User: My target is bacterial azurin: MTIFNIITINSFLSGLIISLNSLIFSDFNFDSFSKNVDEIKIEVISNDQMEFIPNMLLVNAGQKIVLTLKHTGKLDKSIMGHNLVLLKKGTSIEKFGQAALTFSQNDYIPTNSNAIIAYTDLIGGGESSTITFDAPEKGIYDFICSFPGHWSIMKGKLIVK
My starting design is a 91-residue minibinder: MLRLQLIFLISIDTYKKLGEEKVLEILKEEYKKVKEIYKSGEPIKFVIIFKPSEDSEDDFEVFEFPVTDENLEEFLEEFRKKMLEFIEKRQ

Here is the predicted structure of the unmutated complex.
């Protein structure tokens, strides 16, 4: 059974960040196939409320990440488009998001940036995008939606332990 | 298979500012909230990320504990011990 409405409990109490994660995978398809490669499948929901659910992801260094972004809203990509852009450590979200504004012709992905680890397609309501990438080294990384105006609240963390 | 995790990032500064009692209360209350929402008999895996400061991106430690109604108090005591150890290492 798949949980499509993952509840993220976000509480900011002087720097205390709380997120609820749910990992859903099929034992037949995943465990028996991945003998030589440690792989984790992650689903992140986005919506018309400009949320990432969950907004905290936990992986191990050395894992291959298969990340699916789903947009469960109804609004079109041109109005409420979402992507997930995983940023290198130390990247200023504000500076990156402002720079992304001028890249509408490339789905708000700056073509000259070396700050991006991985990114999904920009999607609208009812759509999904799946990417595969290697977990970066141990660390805490920011991810955002780079669509105009979204990155100020639409952000999360990838924790590589 | 469905597995629930609660992830907490807690810096030393935040822990000292809130105080031990308040942090323990928050952990307990979040467990109860999630159990009420999902009403599952399965453990909720708590993942606590201890950070020296809010800006820390590399220097963190992880404490994982599958929390149930039966071991909630044990979890809180283990968290308390781990947090104090983390603070002591960085004095």
């Amino acid at each position: 059974m798949t949980i499509f409405n993952i509840i993220t409990i976000n509480s900011f109490l002087s720097g205390l960040i709380i997120s609820l994660n749910s990992l859903i995978f099929s034992d037949f398809n995943f465990d028996s196939f991945s003998k030589n490669v440690d792989e984790i499948k992650i689903e992140v929901i986005s919506n018309d409320q400009m949320e990432f659910i969950p907004n905290m992801l936990l992986v191990n260094a050395g894992q291959k990440i298969v990340l699916t972004l789903k947009h469960t809203g109804k609004l079109d990509k041109s109005i409420m488009g979402h992507n997930l852009v995983l940023l290198k450590k130390g990247t200023s979200i504000e500076k990156f998001g402002q720079a992304a504004l001028t890249f509408s012709q490339n789905d708000y992905i700056p073509t000259n940036s070396n700050a991006i680890i991985a990114y999904t397609d920009l999607i609208g309501g009812g759509e999904s995008s799946t990417i595969t990438f290697d977990a970066p080294e141990k660390g805490i990384y920011d991810f955002i939606c780079s669509f105009p105006g979204h990155w100020s609240i639409m952000k999360g963390k990838l924790i590589v332990k | 298979m469905l597995r629930l995790q609660l992830i907490f990032l807690i810096s030393i500064d935040t822990y000292k500012k809130l105080g031990e009692e308040k942090v323990l209360e928050i952990l307990k209350e979040e467990y109860k909230k999630v159990k009420e929402i999902y009403k599952s008999g399965e453990p909720i895996k708590f993942v606590i990320i201890f950070k020296p400061s809010e800006d820390s991106e590399d220097d963190f430690e992880v404490f994982e504990f599958p929390v149930t109604d039966e071991n909630l108090e044990e979890f809180l005591e283990e968290f308390r011990k781990k947090m104090l150890e983390f603070i002591e290492k960085r004095q």
How does it sit?

Advisor: Its first strand pairs with the backbone of azurin's I17 to N21, with helices alongside. Its other strands and the loop carrying F60 meet target K89 and the patch around I140, I159 and K161. All structures and binding effects here are computed, and none has been measured. Each design is compared with the reference, the best so far.

User: What about L6A/F8Q? These first-strand residues touch target L20 and I18.

Advisor: Predicted binding is essentially unchanged. A6 grazes target I9 and Q8 hydrogen-bonds to target S11, perhaps offsetting backbone bonds lost as the binder shifts.

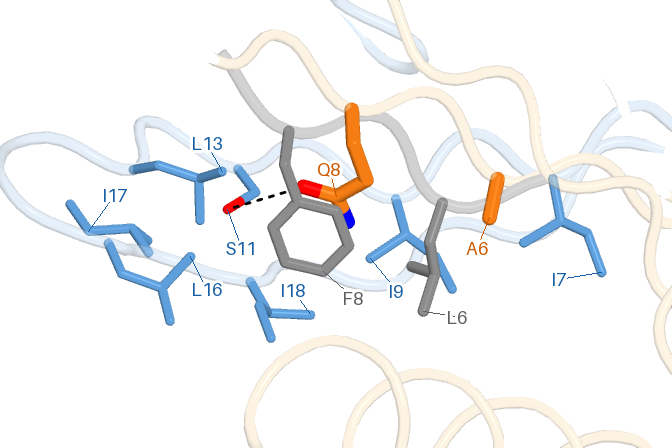
L6A/F8Q near target I9, S11 and I18, with old side chains gray, new ones orange and target residues blue. Throughout, dashed lines are the polar contacts of just the one model drawn; the text follows the consensus of the predictions, so the two can differ.

User: And I49Q/E57F/F60Y? Strand residue I49 touches target I159, while loop residues E57 and F60 meet target K89, G90, K138 to I140, and I159.

Advisor: Predicted affinity falls sharply. No reliable arrangement emerges, so contacts cannot show which replacement is responsible.

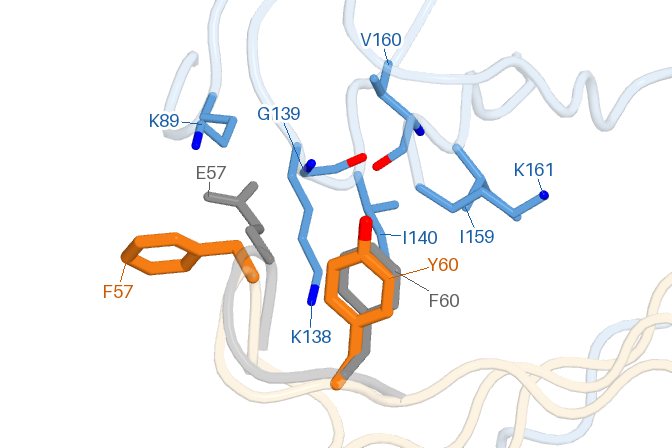
E57F and F60Y overlaid on the reference pose, near target K89, I140 and I159.

User: E54F/D58E? In that loop, E54 touches target G15 and D58 forms a salt bridge with target K89.

Advisor: Predicted binding stays level. F54 only brushes the target, and E58 keeps the bridge, suggesting that either acid can reach the lysine.

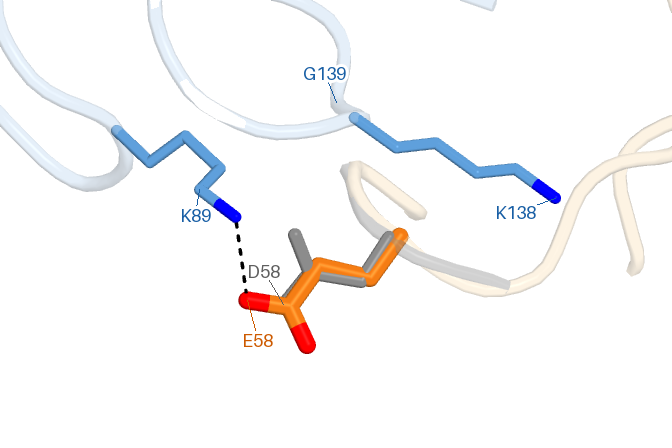
D58E beside target K89.

User: L4Y/I49T, at strand positions contacting target S22 and I159?

Advisor: There is little change in predicted affinity. Both contacts persist and Y4 also reaches target L20, so these positions seem to tolerate more polar side chains.

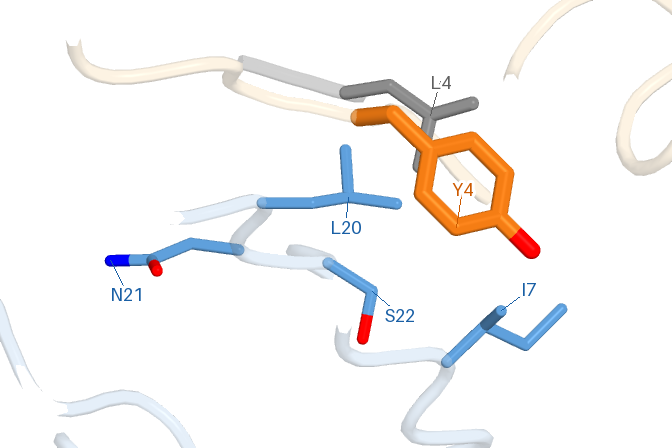
L4Y beside target L20 and S22.

User: L6M/F60Y/V62T? L6 meets target L20, F60 lies against target I140 and I159, and third-strand V62 touches target K161.

Advisor: Predicted binding is greatly reduced. Those contacts remain, but Y60 hydrogen-bonds to the backbone of target V160, and F60's backbone bond to target K138 is gone. The added hydroxyl may reseat the loop, though its effect is not isolated.

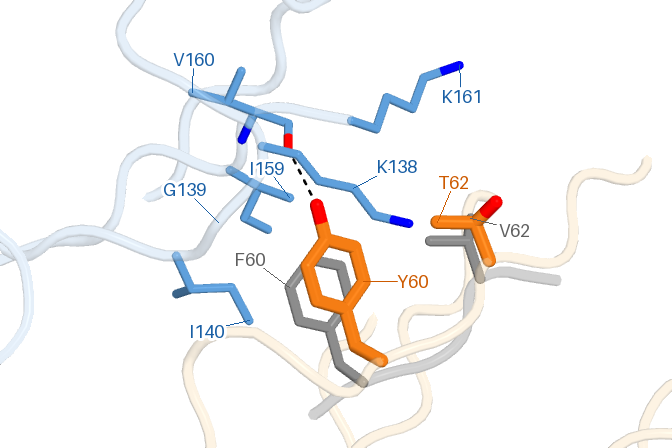
F60Y and V62T near target K138, V160 and K161.

User: What of F60I/E64K? F60 covers that same patch, and third-strand E64 pairs with target K161.

Advisor: Predicted affinity drops steeply. I60 retains only target I140, and K64 puts a positive charge beside target K161. Lost packing and repulsion probably both contribute.

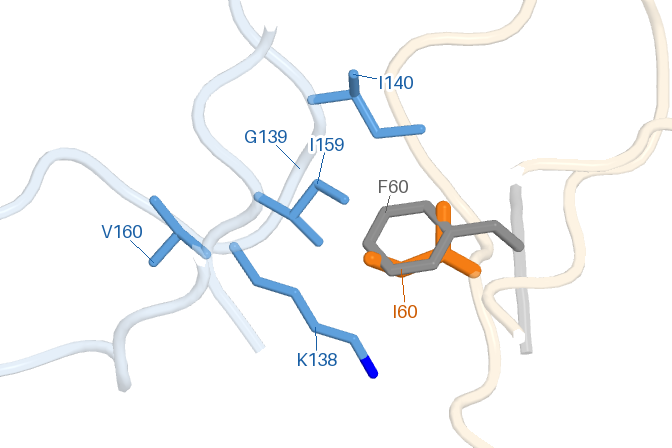
F60I near target I140 and I159.

User: Suppose F60Y comes as L2M/I10M/F60Y? Near the binder's N-terminus, L2 touches target I3 and I24, and strand residue I10 touches target L16.

Advisor: Predicted binding is reduced. M2 keeps target I24, M10 meets target I9, and Y60 bonds to the target backbone at G139 and V160. The binder shifts and loses backbone pairing at its N-terminus, a plausible cause.

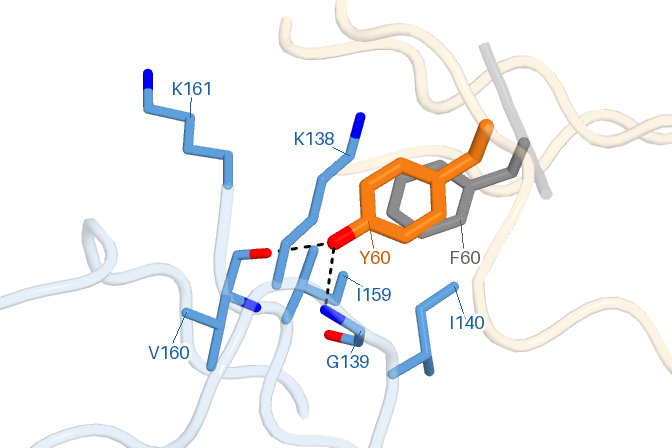
F60Y near target G139 and V160.

User: F60R/E64K, changing the ring on target I140 and the acid facing target K161?

Advisor: The fall in predicted affinity is large, with no dependable pose. Added positive charges likely suit this lysine-flanked hydrophobic patch poorly.

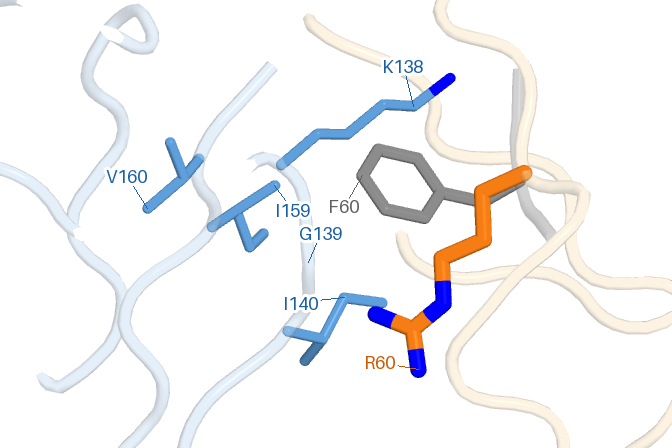
F60R superimposed on the reference pose, near target K138, I140 and I159.

User: D58W/V62E? D58 pairs with target K89, and V62 rests against target K161.

Advisor: Predicted binding is much reduced. W58 touches the lysine but cannot form a salt bridge, while E62 gains one with target K161. Losing the loop's acid or a strand-favoring valine may outweigh that gain.

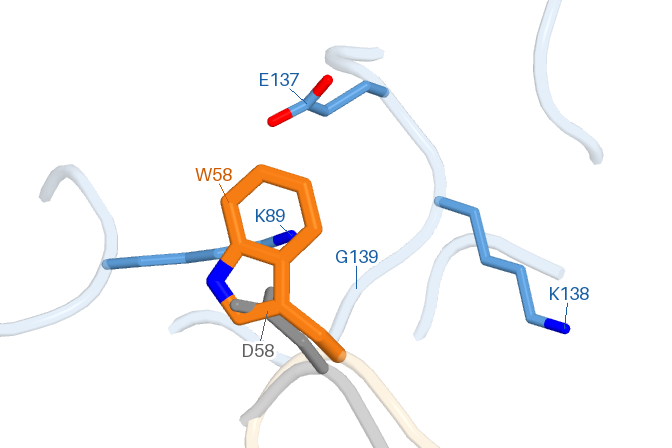
D58W near target K89 and K138.

User: I7S/V47A, at strand residues touching target M56 and L58?

Advisor: Predicted affinity holds about steady. S7 still meets target M56 and keeps its backbone bond to target S19, while A47 scarcely reaches target L58. Bulk appears dispensable here.

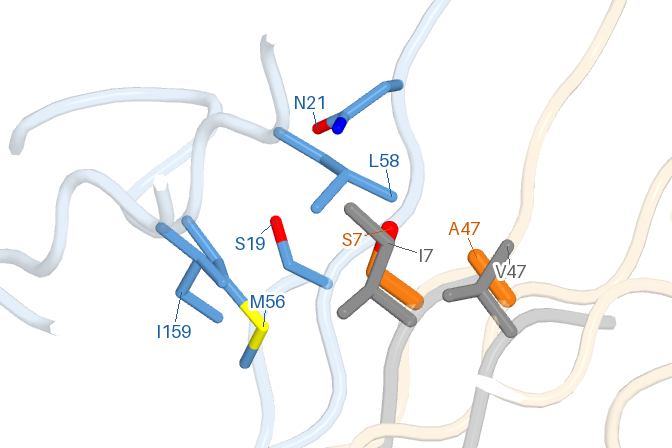
I7S/V47A near target S19, M56 and L58.

User: I26T/E30A? On the second helix, I26 contacts target L13 and L16, and E30 contacts target I18.

Advisor: Predicted binding is about the same. T26 skims target I6, A30 has no lasting contact, and the binder shifts, shedding backbone bonds. The contacts do not explain why this costs so little.

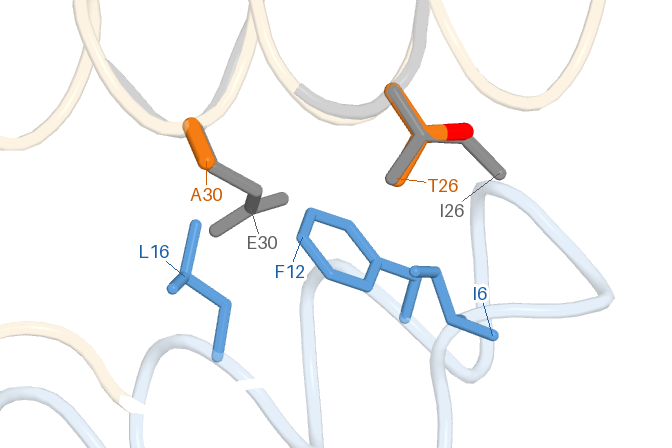
I26T/E30A near target I6 and L16, with the old binder overlaid on the new pose.

User: I10L/F60A? I10 lies against target L16, and F60 against target I140 and I159.

Advisor: Predicted affinity falls a long way, and the binder has no convincing placement. Removing the ring may deprive the loop of its anchor.

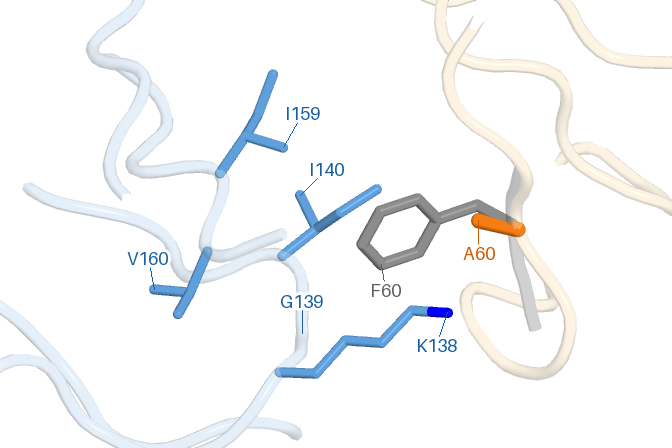
F60A placed on the reference pose, near target I140 and I159.

User: L2I/F63L? L2 touches target I3 and I24, while third-strand F63 has no consistent target contact.

Advisor: Predicted binding is improved, and this design succeeds the start as the reference. I2 now meets target F4, L63 still lacks a steady contact, and binder E57 no longer sits close to the like-charged target D142. Better terminal packing or a subtle adjustment of the fold could be responsible.

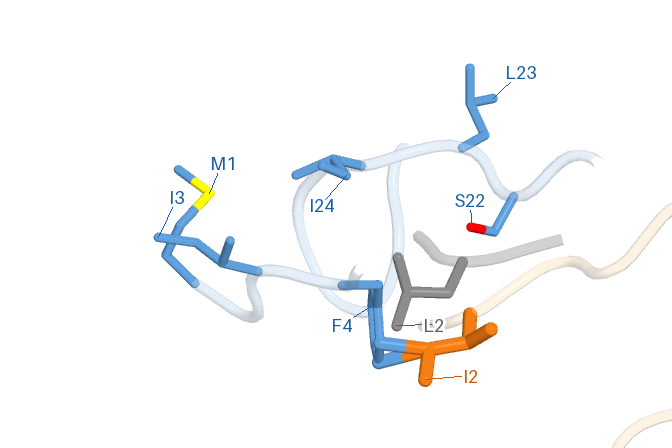
L2I among target I3, F4 and I24.

User: On that background, R3K/L6V/F60D? R3 bonds to the backbone of target L23, touches target F25 and pairs with target D31. L6 meets target L20, and F60 covers its usual patch.

Advisor: Predicted binding is severely reduced, leaving no trustworthy pose. Aspartate on a hydrophobic surface is a likely cause, though the other replacements may contribute.

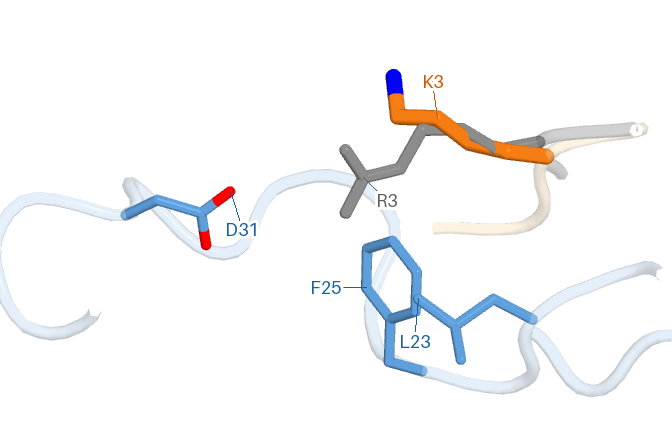
R3K overlaid on the reference pose, near target L23, F25 and D31.

User: F8I/I10A/E30W? F8 and E30 contact target I18, and I10 lightly touches target G15 and L16.

Advisor: Predicted affinity falls. I8 keeps its contact, A10 grazes target L16, and W30 spreads across target I9, S11 and I18. These contacts offer no clear reason for the loss.

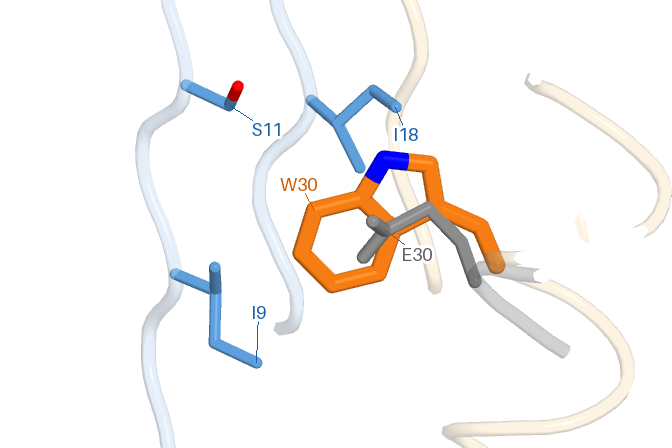
E30W against target I9, S11 and I18.

User: Q5M/S40T/E57R? First-strand Q5 pairs with the backbone of target N21, loop residue S40 has no stable contact, and E57 meets target K89, G90 and I140.

Advisor: Predicted affinity rises, making this the reference. M5 contacts target F25, and T40 stays out of the interface. R57 keeps the backbone bond to target I140 and forms a salt bridge with target D142, despite lying near target K157. That charge match plausibly helps, but no replacement is isolated.

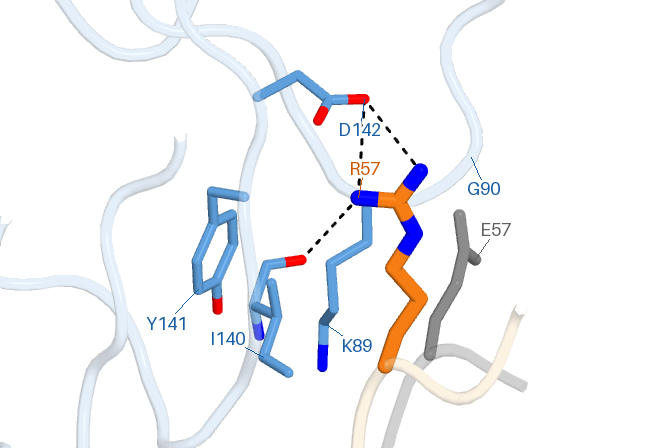
E57R near target K89, I140 and D142.

User: Which design is best overall, and what does this target want?

Advisor: The best predicted design carries L2I/Q5M/S40T/E57R/F63L: MIRLMLIFLISIDTYKKLGEEKVLEILKEEYKKVKEIYKTGEPIKFVIIFKPSEDSRDDFEVLEFPVTDENLEEFLEEFRKKMLEFIEKRQ

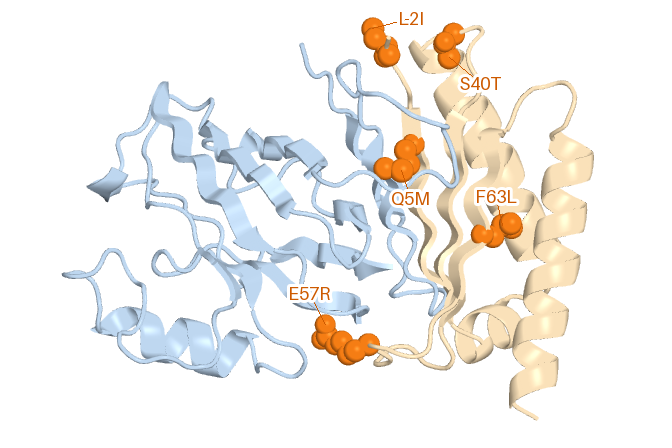
The final complex, with azurin pale blue, the binder pale orange and side chains changed from the start as orange spheres.

The predictions most consistently favor phenylalanine at binder position 60, against target I140 and I159. Every design replacing it, even with tyrosine, has reduced predicted binding, although each also carries other replacements. Around it, they favor complementary charges: an acid at 58 for target K89, glutamate at 64 for target K161, and probably arginine at 57 for target D142.

The binder's N-terminus and first strand supply mostly hydrophobic contacts, with I2 and M5 each favored as part of a combination. Positions 6, 7, 8, 26, 30, 47 and 49 accept some smaller or more polar side chains. The predictions argue against losing F60, putting lysine at 64, or assuming that a tryptophan's bulk or an extra contact will help.